# Substitutions in an antibody Fv against a BrnT family toxin

The target is a BrnT family toxin from Alphaproteobacteria: MDIEFDPAKDVANVAKHGLSLADAAEFDLSTAVVLVDDRFDYRETRYRAFGLVGGEARCLVFAVRGATIRAISYRRAHRKEIRRHGL

The starting Fv, numbered sequentially along each chain: VH: QVQLVQSGAEVRKPGASVTVSCKTSGYTFTDYYIVWVRQAPGQGLEWMGVINPDDGKTYFAQKFKGRVTLTRDTSTSTVFMELSSLRSDDTAIYYCARTQIPSGSIYQLTPFDFWGQGTLVTVSS VL: DIVMTQSPLSLPVTPGEAASISCRSSQSVQDSSGAYQLDWYLQKPGQSPQLLIYLFFLRHTGVPHRFSGSGSGTEFTLKISRVEAEDVGVYYCMQSLSPPTFGQGTKVEIK

Modelled complex:
Amino acid sequence: MDIEFDPAKDVANVAKHGLSLADAAEFDLSTAVVLVDDRFDYRETRYRAFGLVGGEARCLVFAVRGATIRAISYRRAHRKEIRRHGL
Amino acid sequence: QVQLVQSGAEVRKPGASVTVSCKTSGYTFTDYYIVWVRQAPGQGLEWMGVINPDDGKTYFAQKFKGRVTLTRDTSTSTVFMELSSLRSDDTAIYYCARTQIPSGSIYQLTPFDFWGQGTLVTVSS
Amino acid sequence: DIVMTQSPLSLPVTPGEAASISCRSSQSVQDSSGAYQLDWYLQKPGQSPQLLIYLFFLRHTGVPHRFSGSGSGTEFTLKISRVEAEDVGVYYCMQSLSPPTFGQGTKVEIK
């Protein structure tokens, strides 16, 4: 899975969540629940994916350009999200 | 589990109307759109239209405008498709399917991730 | 309307062989963000269609990795690296950039 990301956003994501956006490559979308992210009026379509990595529930926010996934945010899933999505 | 369960097979004469129901469960009914797709015997898939169950707004393929009506009942989490002025070439299996809320454009529906079991409608004289 | 054209329309395969299905759009299906609004569905005999691939290359949840989507421009390909008996059925591409339209279908069957 080809992942790209903004290095400045990666630094912020590590500071906030302790995870690198580069590590989103370990995330298998075919085992995840994927939703349109409509929480804000983004200028592009964004998606939220909830899935397991090494038994830990994770949430990836991403956009798609061609065959490339642009990672925007990568964090551990909250307890409510785990229940809601059957993780 | 997400489920879409459709009403049973129908037989009608030309000129009649038919209503097919699609009862949903396993998710929040108003968070997703419902599309309708039909398949005539031995033929491919044909998109008919879509309903936003939150506000009841609908959009239809041009071919079906004026003959198809989509409604919903939020208390039962059910969508209804009515096709009027039936012709013999309306004989088909009718499917409901779930799609996610589009972004950027109402026409940019996300993939149809869960489908009903299909309802055969036979129109014969 | 965007016309979706599939080839071949019939594809007999031996289990364990690779299979390749083409889909061509009459115009761009790429949205303003650069994403291709192109899905693949499988309809197994006697069943409803099921989603395989969305955004031309992403596998839907639970879809085996032997299924892959690729493409560029207006040409898209679904590949099955090693066909299994359970993969028989009719495969449809669909665009959703404008009002959705499906390809004619490709029937994959065991020979």
């Amino acid at each position: 899975m080809d992942i790209e990301f903004d290095p400045a956003k990666d630094v912020a994501n590590v500071a906030k969540h302790g995870l690198s956006l580069a590590d989103a490559a370990e995330f298998d979308l075919s085992t995840a629940v994927v939703l349109v992210d409509d929480r804000f009026d983004y200028r592009e379509t964004r998606y939220r994916a909830f899935g397991l990595v090494g038994g830990e529930a994770r949430c990836l926010v991403f956009a798609v350009r061609g065959a490339t996934i642009r990672a925007i945010s990568y964090r551990r899933a909250h307890r409510k999200e785990i229940r809601r999505h059957g993780l | 589990q997400v489920q879409l369960v459709q009403s049973g097979a129908e037989v009608r004469k030309p000129g009649a109307s038919v209503t097919v129901s699609c009862k949903t469960s396993g998710y929040t009914f108003t968070d997703y759109y419902i599309v309708w797709v039909r398949q005539a015997p031995g033929q491919g898939l044909e998109w008919m239209g879509v309903i936003n169950p939150d506000d009841g707004k609908t959009y239809f393929a041009q071919k079906f405008k004026g003959r198809v009506t989509l409604t919903r009942d939020t208390s039962t989490s059910t969508v209804f498709m009515e096709l009027s002025s039936l012709r013999s070439d309306d004989t088909a299996i009718y499917y409901c399917a779930r799609t996610q809320i589009p972004s950027g454009s109402i026409y940019q529906l996300t993939p149809f991730d869960f489908w009903g079991q299909g309802t055969l409608v036979t129109v014969s004289s | 309307d965007i016309v979706m054209t599939q080839s071949p329309l019939s594809l007999p395969v031996t289990p364990g062989e690779a299979a390749s299905i083409s889909c061509r759009s009459s115009q761009s299906v790429q949205d303003s963000s650069g994403a291709y609004q192109l899905d693949w569905y499988l309809q197994k005999p006697g069943q409803s269609p099921q989603l395989l691939i969305y955004l031309f290359f992403l596998r839907h949840t639970g879809v085996p990795h032997r299924f892959s989507g690729s493409g560029s421009g207006t040409e898209f390909t679904l590949k099955i690296s090693r066909v299994e008996a359970e993969d028989v059925g009719v495969y449809y591409c669909m665009q959703s950039l404008s009002p959705p339209t499906f390809g004619q279908g490709t029937k994959v069957e065991i020979k």

Every structure and binding outcome here is predicted, not measured.

## Round 1: VL Thr61Arg

VL Thr61, in CDR-L2, touches target Thr31 and hydrogen-bonds to the Ala32 backbone. For binding to the target, Thr61Arg is predicted to be beneficial, and it enters the working design.

The arginine hydrogen-bonds to the target's Thr31 backbone instead and lies along Thr31, Ala32 and Val33. Its length probably helps it cover more surface.

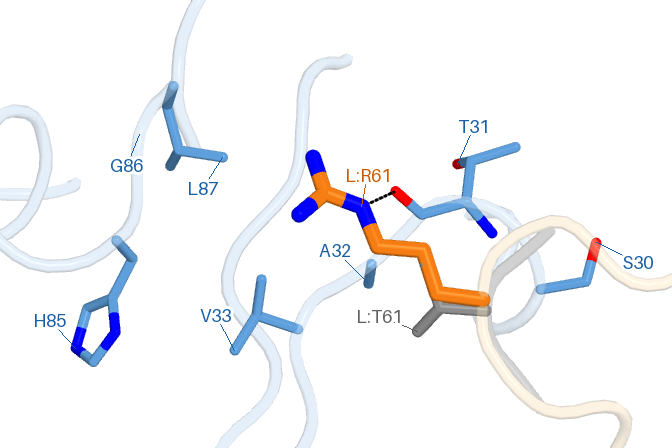
VL Thr61Arg near target Thr31, Ala32 and Val33, with the old side chain gray, the new one orange and target residues blue. Only one of the repeated predictions is pictured each time, with dashes for its possible hydrogen bonds; only those that persist from model to model count as bonds in the text.

## Round 2: VH Gln100Phe

VH Gln100, in CDR-H3, rests against target Leu35 and Val36 and hydrogen-bonds to this strand's backbone. The computed verdict on Gln100Phe is essentially unchanged binding, so glutamine stays.

The ring contacts target Val34, Leu35, Val36 and Tyr47 but cannot form those hydrogen bonds. Added nonpolar contact may offset their loss.

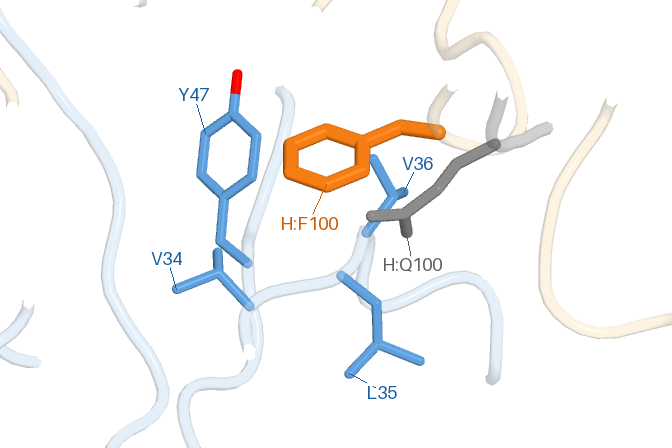
VH Gln100Phe with target Val34, Leu35, Val36 and Tyr47.

## Round 3: VL Phe56Leu + Arg59Leu

In CDR-L2, Phe56 meets target Gly66 and Ala67, while Arg59 only grazes target Leu29 and Ser30. The predicted call on the pair is favorable, and both join the working design.

VL Leu56 keeps the Ala67 contact, and Leu59 settles against target Ser30. Nearby, VL Phe57 gains target Thr68, VL Leu58 gains Phe62, and VL His65 hydrogen-bonds to Asp28. The loop may sit more snugly, though neither substitution can be credited alone.

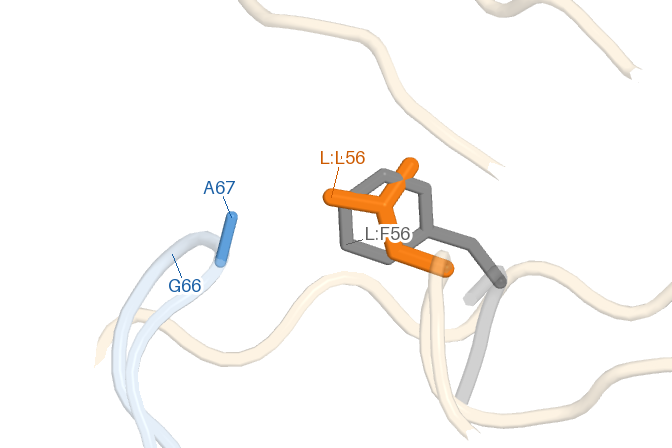
VL Phe56Leu beside target Gly66 and Ala67.

## Round 4: VH Pro102His + VL Gln30Glu

VH Pro102 touches target Thr45; VL Gln30 has no consistent partner. The model says the pair leaves the interface about as strong as before, and neither is kept.

VH His102 adds contact with target Val36, apparently too little to matter. VL Glu30 stays off the target.

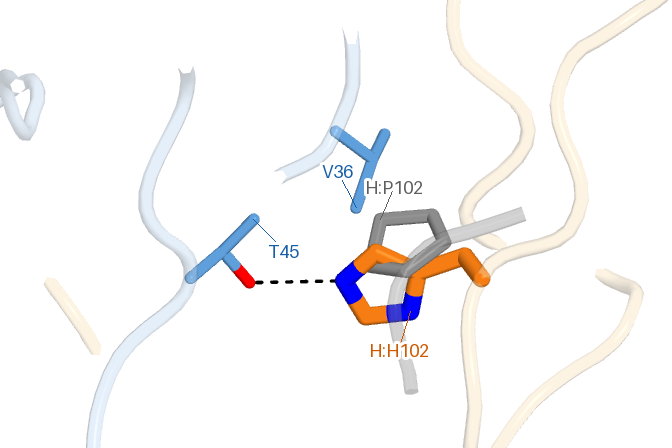
VH Pro102His with target Val36 and Thr45.

## Round 5: VL Leu55Ser + Phe57Thr

VL Leu55 leans on target Tyr47, and VL Phe57 spans target Val64, Ala67, Thr68 and Ile69. For binding, the pair is predicted to be very harmful, and it is dropped.

Ser55 hydrogen-bonds to target Tyr47 and touches Val64, but Thr57 retains only Ala67. Small polar side chains probably cover this largely hydrophobic patch poorly.

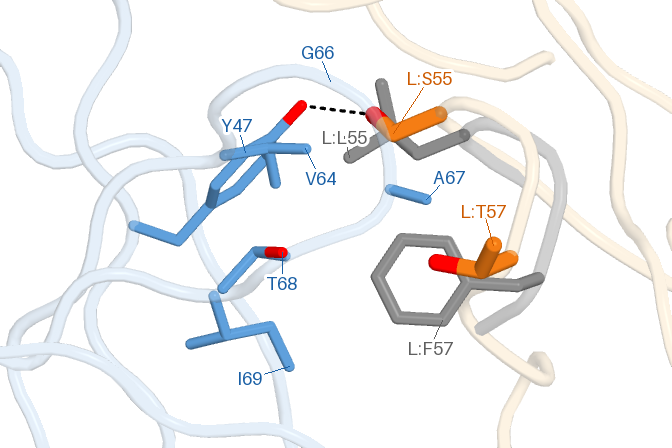
VL Leu55Ser + Phe57Thr with target Tyr47, Val64, Ala67, Thr68 and Ile69.

## Round 6: VH Gln100Ala + VL Leu56Val

VH Gln100 holds the target's Leu35–Val36 stretch, and VL Leu56 touches target Ala67. The modelled verdict is greatly reduced binding, so both are discarded.

Neither new residue keeps a stable contact, and VH Pro102 loses target Thr45. Both side chains seem too short, though their shares of the loss are unknown.

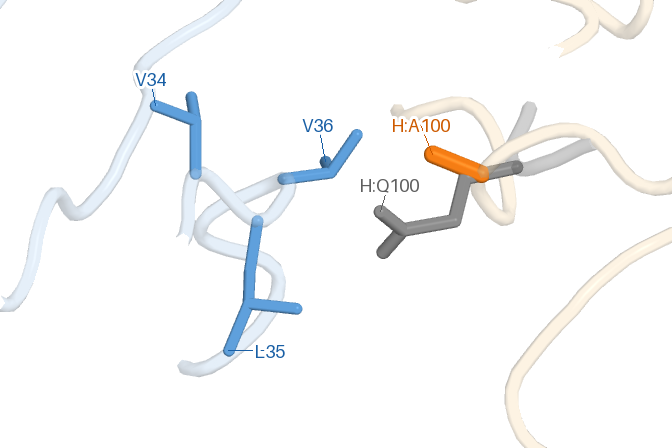
VH Gln100Ala beside target Val34, Leu35 and Val36.

## Round 7: VL Ser33Phe + Ala35Leu + Tyr36Ser

In CDR-L1, Ser33 skims target Glu44, Thr45, Val64 and Arg65, Ala35 touches target Val64, and Tyr36 lies against target Gly66. The predicted call is strongly unfavorable, and none is kept.

VL Phe33 reaches target Arg43 and Glu44, and VL Leu35 still meets Val64, but Ser36 makes no lasting contact. CDR-L2 and CDR-H3 also shed contacts. Losing the tyrosine ring, or crowding from the larger residues, could be responsible.

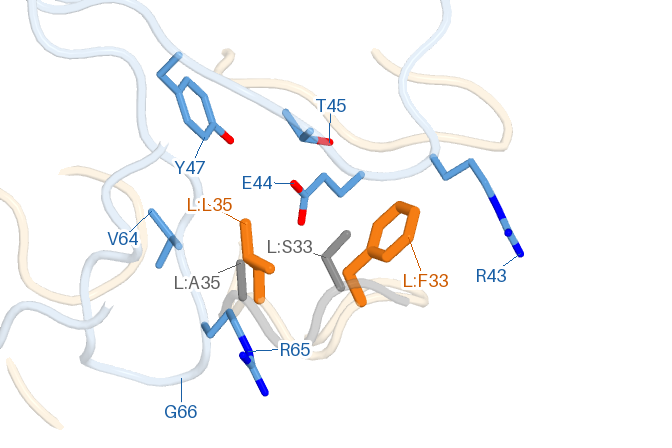
VL Ser33Phe + Ala35Leu near target Arg43, Glu44 and Val64.

## Round 8: VH Pro102His

VH Pro102, which contacts target Thr45, now changes alone. The model says Pro102His leaves binding about the same, so proline stays.

The histidine trades Thr45 for target Val36, seemingly an even exchange.

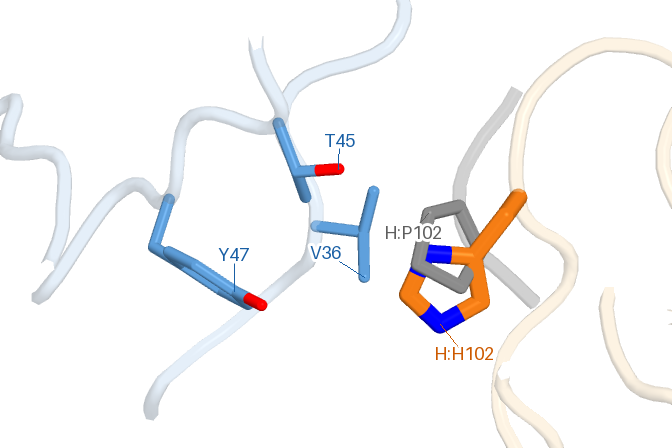
VH Pro102His with target Val36, Thr45 and Tyr47.

## Round 9: VH Thr110Val + VL Arg61Met

VH Thr110 touches target Val36; VL Arg61 runs along target Thr31 to Val33 and bonds to the backbone. For binding, the pair is predicted to be inconsequential, and it is not adopted.

Valine, shaped like threonine, keeps its contact. Methionine covers the same residues as arginine without the hydrogen bond, suggesting that length matters more than charge here.

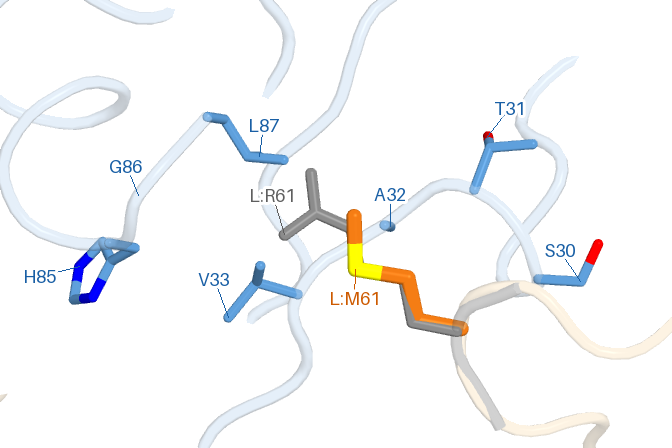
VL Arg61Met along target Thr31, Ala32 and Val33.

## Round 10: VH Tyr32Phe

VH Tyr32, in CDR-H1, lightly brushes target Leu35. The computed verdict on Tyr32Phe is little change in binding, and tyrosine remains.

Phenylalanine makes fuller contact with Leu35, while target Thr45 passes from VH Pro102 to VH Ser103. The hydroxyl appears dispensable.

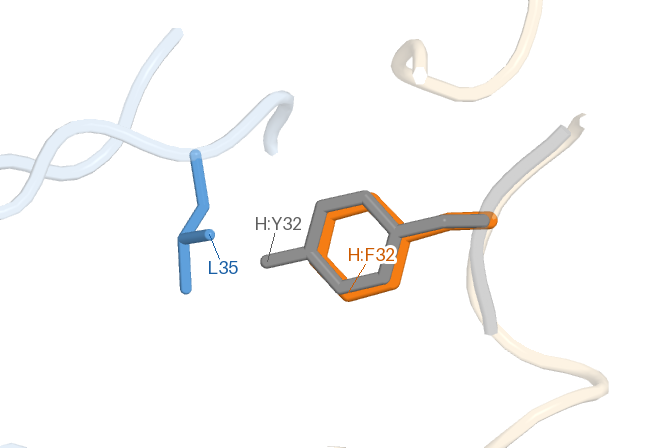
VH Tyr32Phe beside target Leu35.

## Round 11: VH Tyr32Phe + Pro102His + Pro111Leu

VH Tyr32 grazes target Leu35, Pro102 touches target Thr45, and Pro111 has no regular partner. The predicted call is neutral, leaving the working design unchanged.

VH Phe32 meets Leu35, His102 hydrogen-bonds to Thr45, and Leu111 just reaches target Val34 and Tyr47. Why these additions bring no gain is unclear.

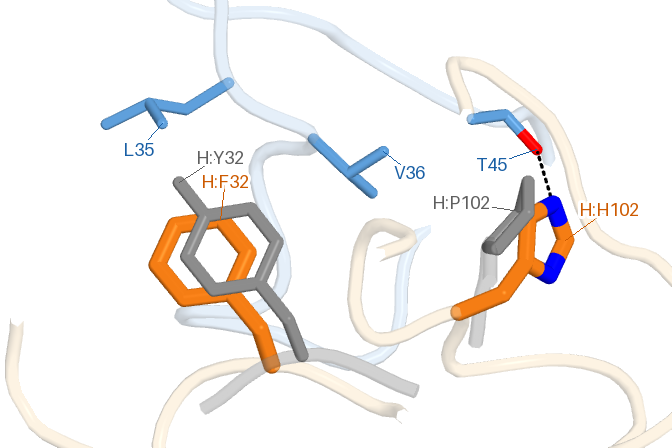
VH Tyr32Phe + Pro102His with target Leu35, Val36 and Thr45.

## Round 12: VL Tyr54Ile + Arg61His

Framework residue VL Tyr54 brushes target Val34, while VL Arg61 covers target Thr31 to Val33. The model says the pair greatly weakens the interface, and it is set aside.

Ile54 falls out of contact. His61 hydrogen-bonds to the target's Ala32 backbone but misses Val33, as threonine did. Shorter reach may contribute, as may losing the tyrosine.

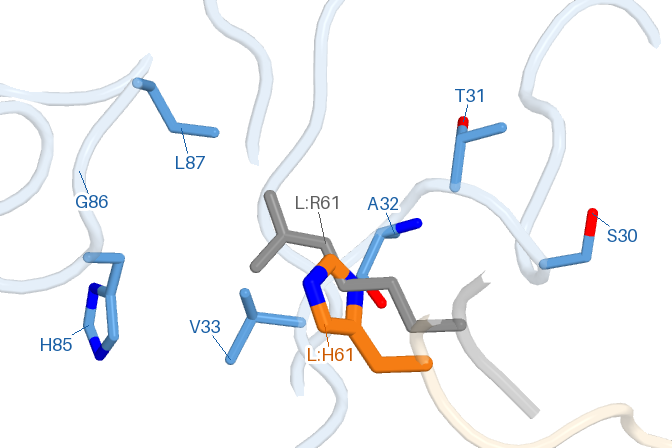
VL Arg61His near target Thr31, Ala32 and Val33.

## Round 13: VL Ser33Val + Ala35Gly + Phe57Leu

VL Ser33 lies loosely near target Glu44, VL Ala35 touches target Val64, and VL Phe57 covers target Val64 and Ala67 to Ile69. For binding, the combination is predicted to be very harmful, and none is retained.

Val33 of VL meets Glu44, but Gly35 scarcely reaches the target, and Leu57 loses Val64 and Thr68. As in round 5, a smaller residue 57 covers less, although glycine could also loosen CDR-L1.

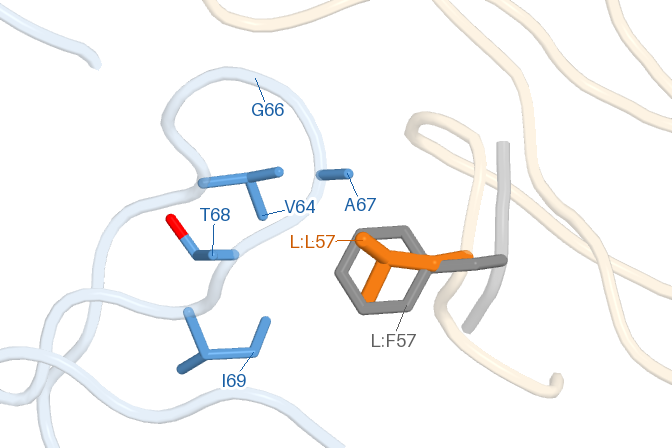
VL Phe57Leu with target Val64, Ala67, Thr68 and Ile69.

## Round 14: VH Pro102Ile + VL Arg61Thr

VH Pro102 touches target Thr45, and VL Arg61 extends to target Val33. The modelled verdict is reduced binding, so the working design stands.

Isoleucine preserves the Thr45 contact, while threonine returns to its original contacts and gives up Val33. Since round 1 isolated the reverse change, position 61 is the likelier cause.

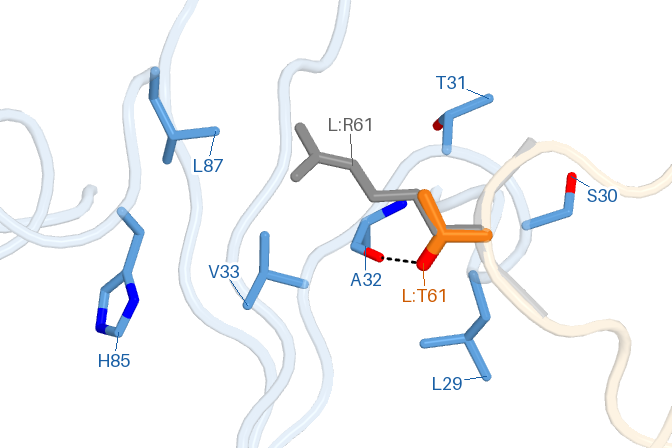
VL Arg61Thr near target Thr31, Ala32 and Val33.

## Round 15: VH Pro102His + Pro111Leu + VL Gln37Leu

VH Pro102 contacts target Thr45, while VH Pro111 and VL Gln37 make no sustained contact. The predicted call is favorable, and all three enter the working design.

VH His102 now touches and hydrogen-bonds to both target Thr45 and Tyr47. VH Leu111 grazes target Val34 and Tyr47, and VL Leu37 stays off the target. Elsewhere, VH Tyr32 gains target Leu35, and VL Tyr54 gains Val34.

His102 was neutral alone, and also with Leu111 and Phe32. The combination may position CDR-H3 better, but no single substitution earns the credit.

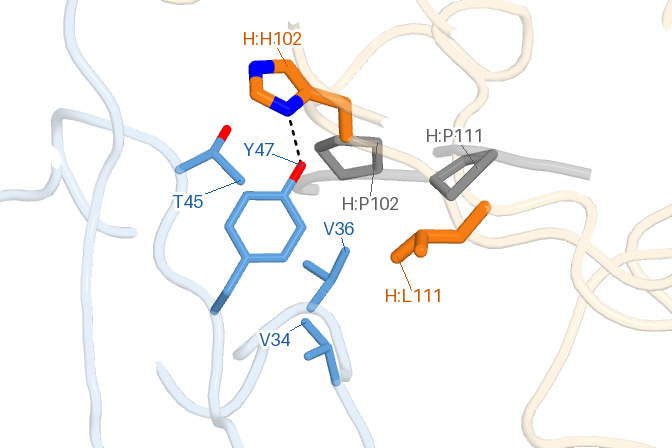
VH Pro102His + Pro111Leu with target Val34, Val36, Thr45 and Tyr47.

## The resulting design

The best design carries VH Pro102His + Pro111Leu and VL Gln37Leu + Phe56Leu + Arg59Leu + Thr61Arg. It is predicted to bind far better than the start, with a confidently modelled interface.

Its sequence: VH: QVQLVQSGAEVRKPGASVTVSCKTSGYTFTDYYIVWVRQAPGQGLEWMGVINPDDGKTYFAQKFKGRVTLTRDTSTSTVFMELSSLRSDDTAIYYCARTQIHSGSIYQLTLFDFWGQGTLVTVSS VL: DIVMTQSPLSLPVTPGEAASISCRSSQSVQDSSGAYLLDWYLQKPGQSPQLLIYLLFLLHRGVPHRFSGSGSGTEFTLKISRVEAEDVGVYYCMQSLSPPTFGQGTKVEIK

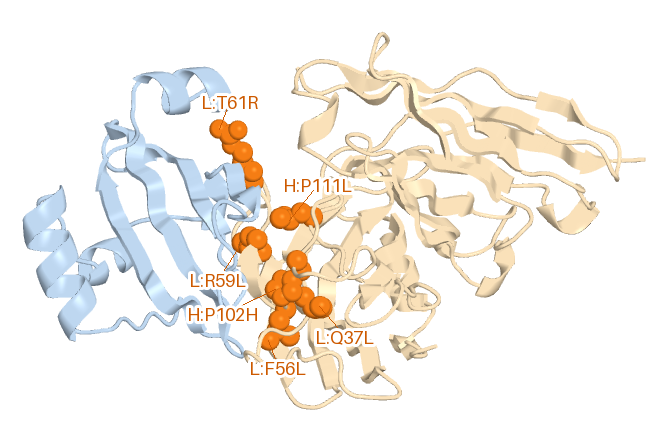
The final complex, with the target pale blue, the binder pale orange and side chains that differ from the start as orange spheres.

## What this target wants

The predictions favor broad hydrophobic coverage by CDR-L2: VL Leu55 on target Tyr47, VL Phe57 across Val64 and Ala67 to Ile69, and VL Leu58 on Phe62 and Ile69, with leucines at VL 56 and 59. At VL 61 they favor a long side chain that reaches target Val33, either arginine or apparently methionine.

Along the target's Val34–Val36 strand, VH 100 seems to need enough size to make contact, whether through glutamine's hydrogen bonds or phenylalanine's ring. VH 32 accepts tyrosine or phenylalanine beside target Leu35. VH His102 can bridge target Thr45 and Tyr47, but it accompanies a predicted gain only with VH Leu111 and VL Leu37.

The predictions argue against shortening VL 61. Shrinking VL Leu55, Leu56, Phe57 or VH Gln100, replacing VL Tyr54, and remodelling VL Ser33, Ala35 and Tyr36 also look risky, although those losses all come from combined substitutions.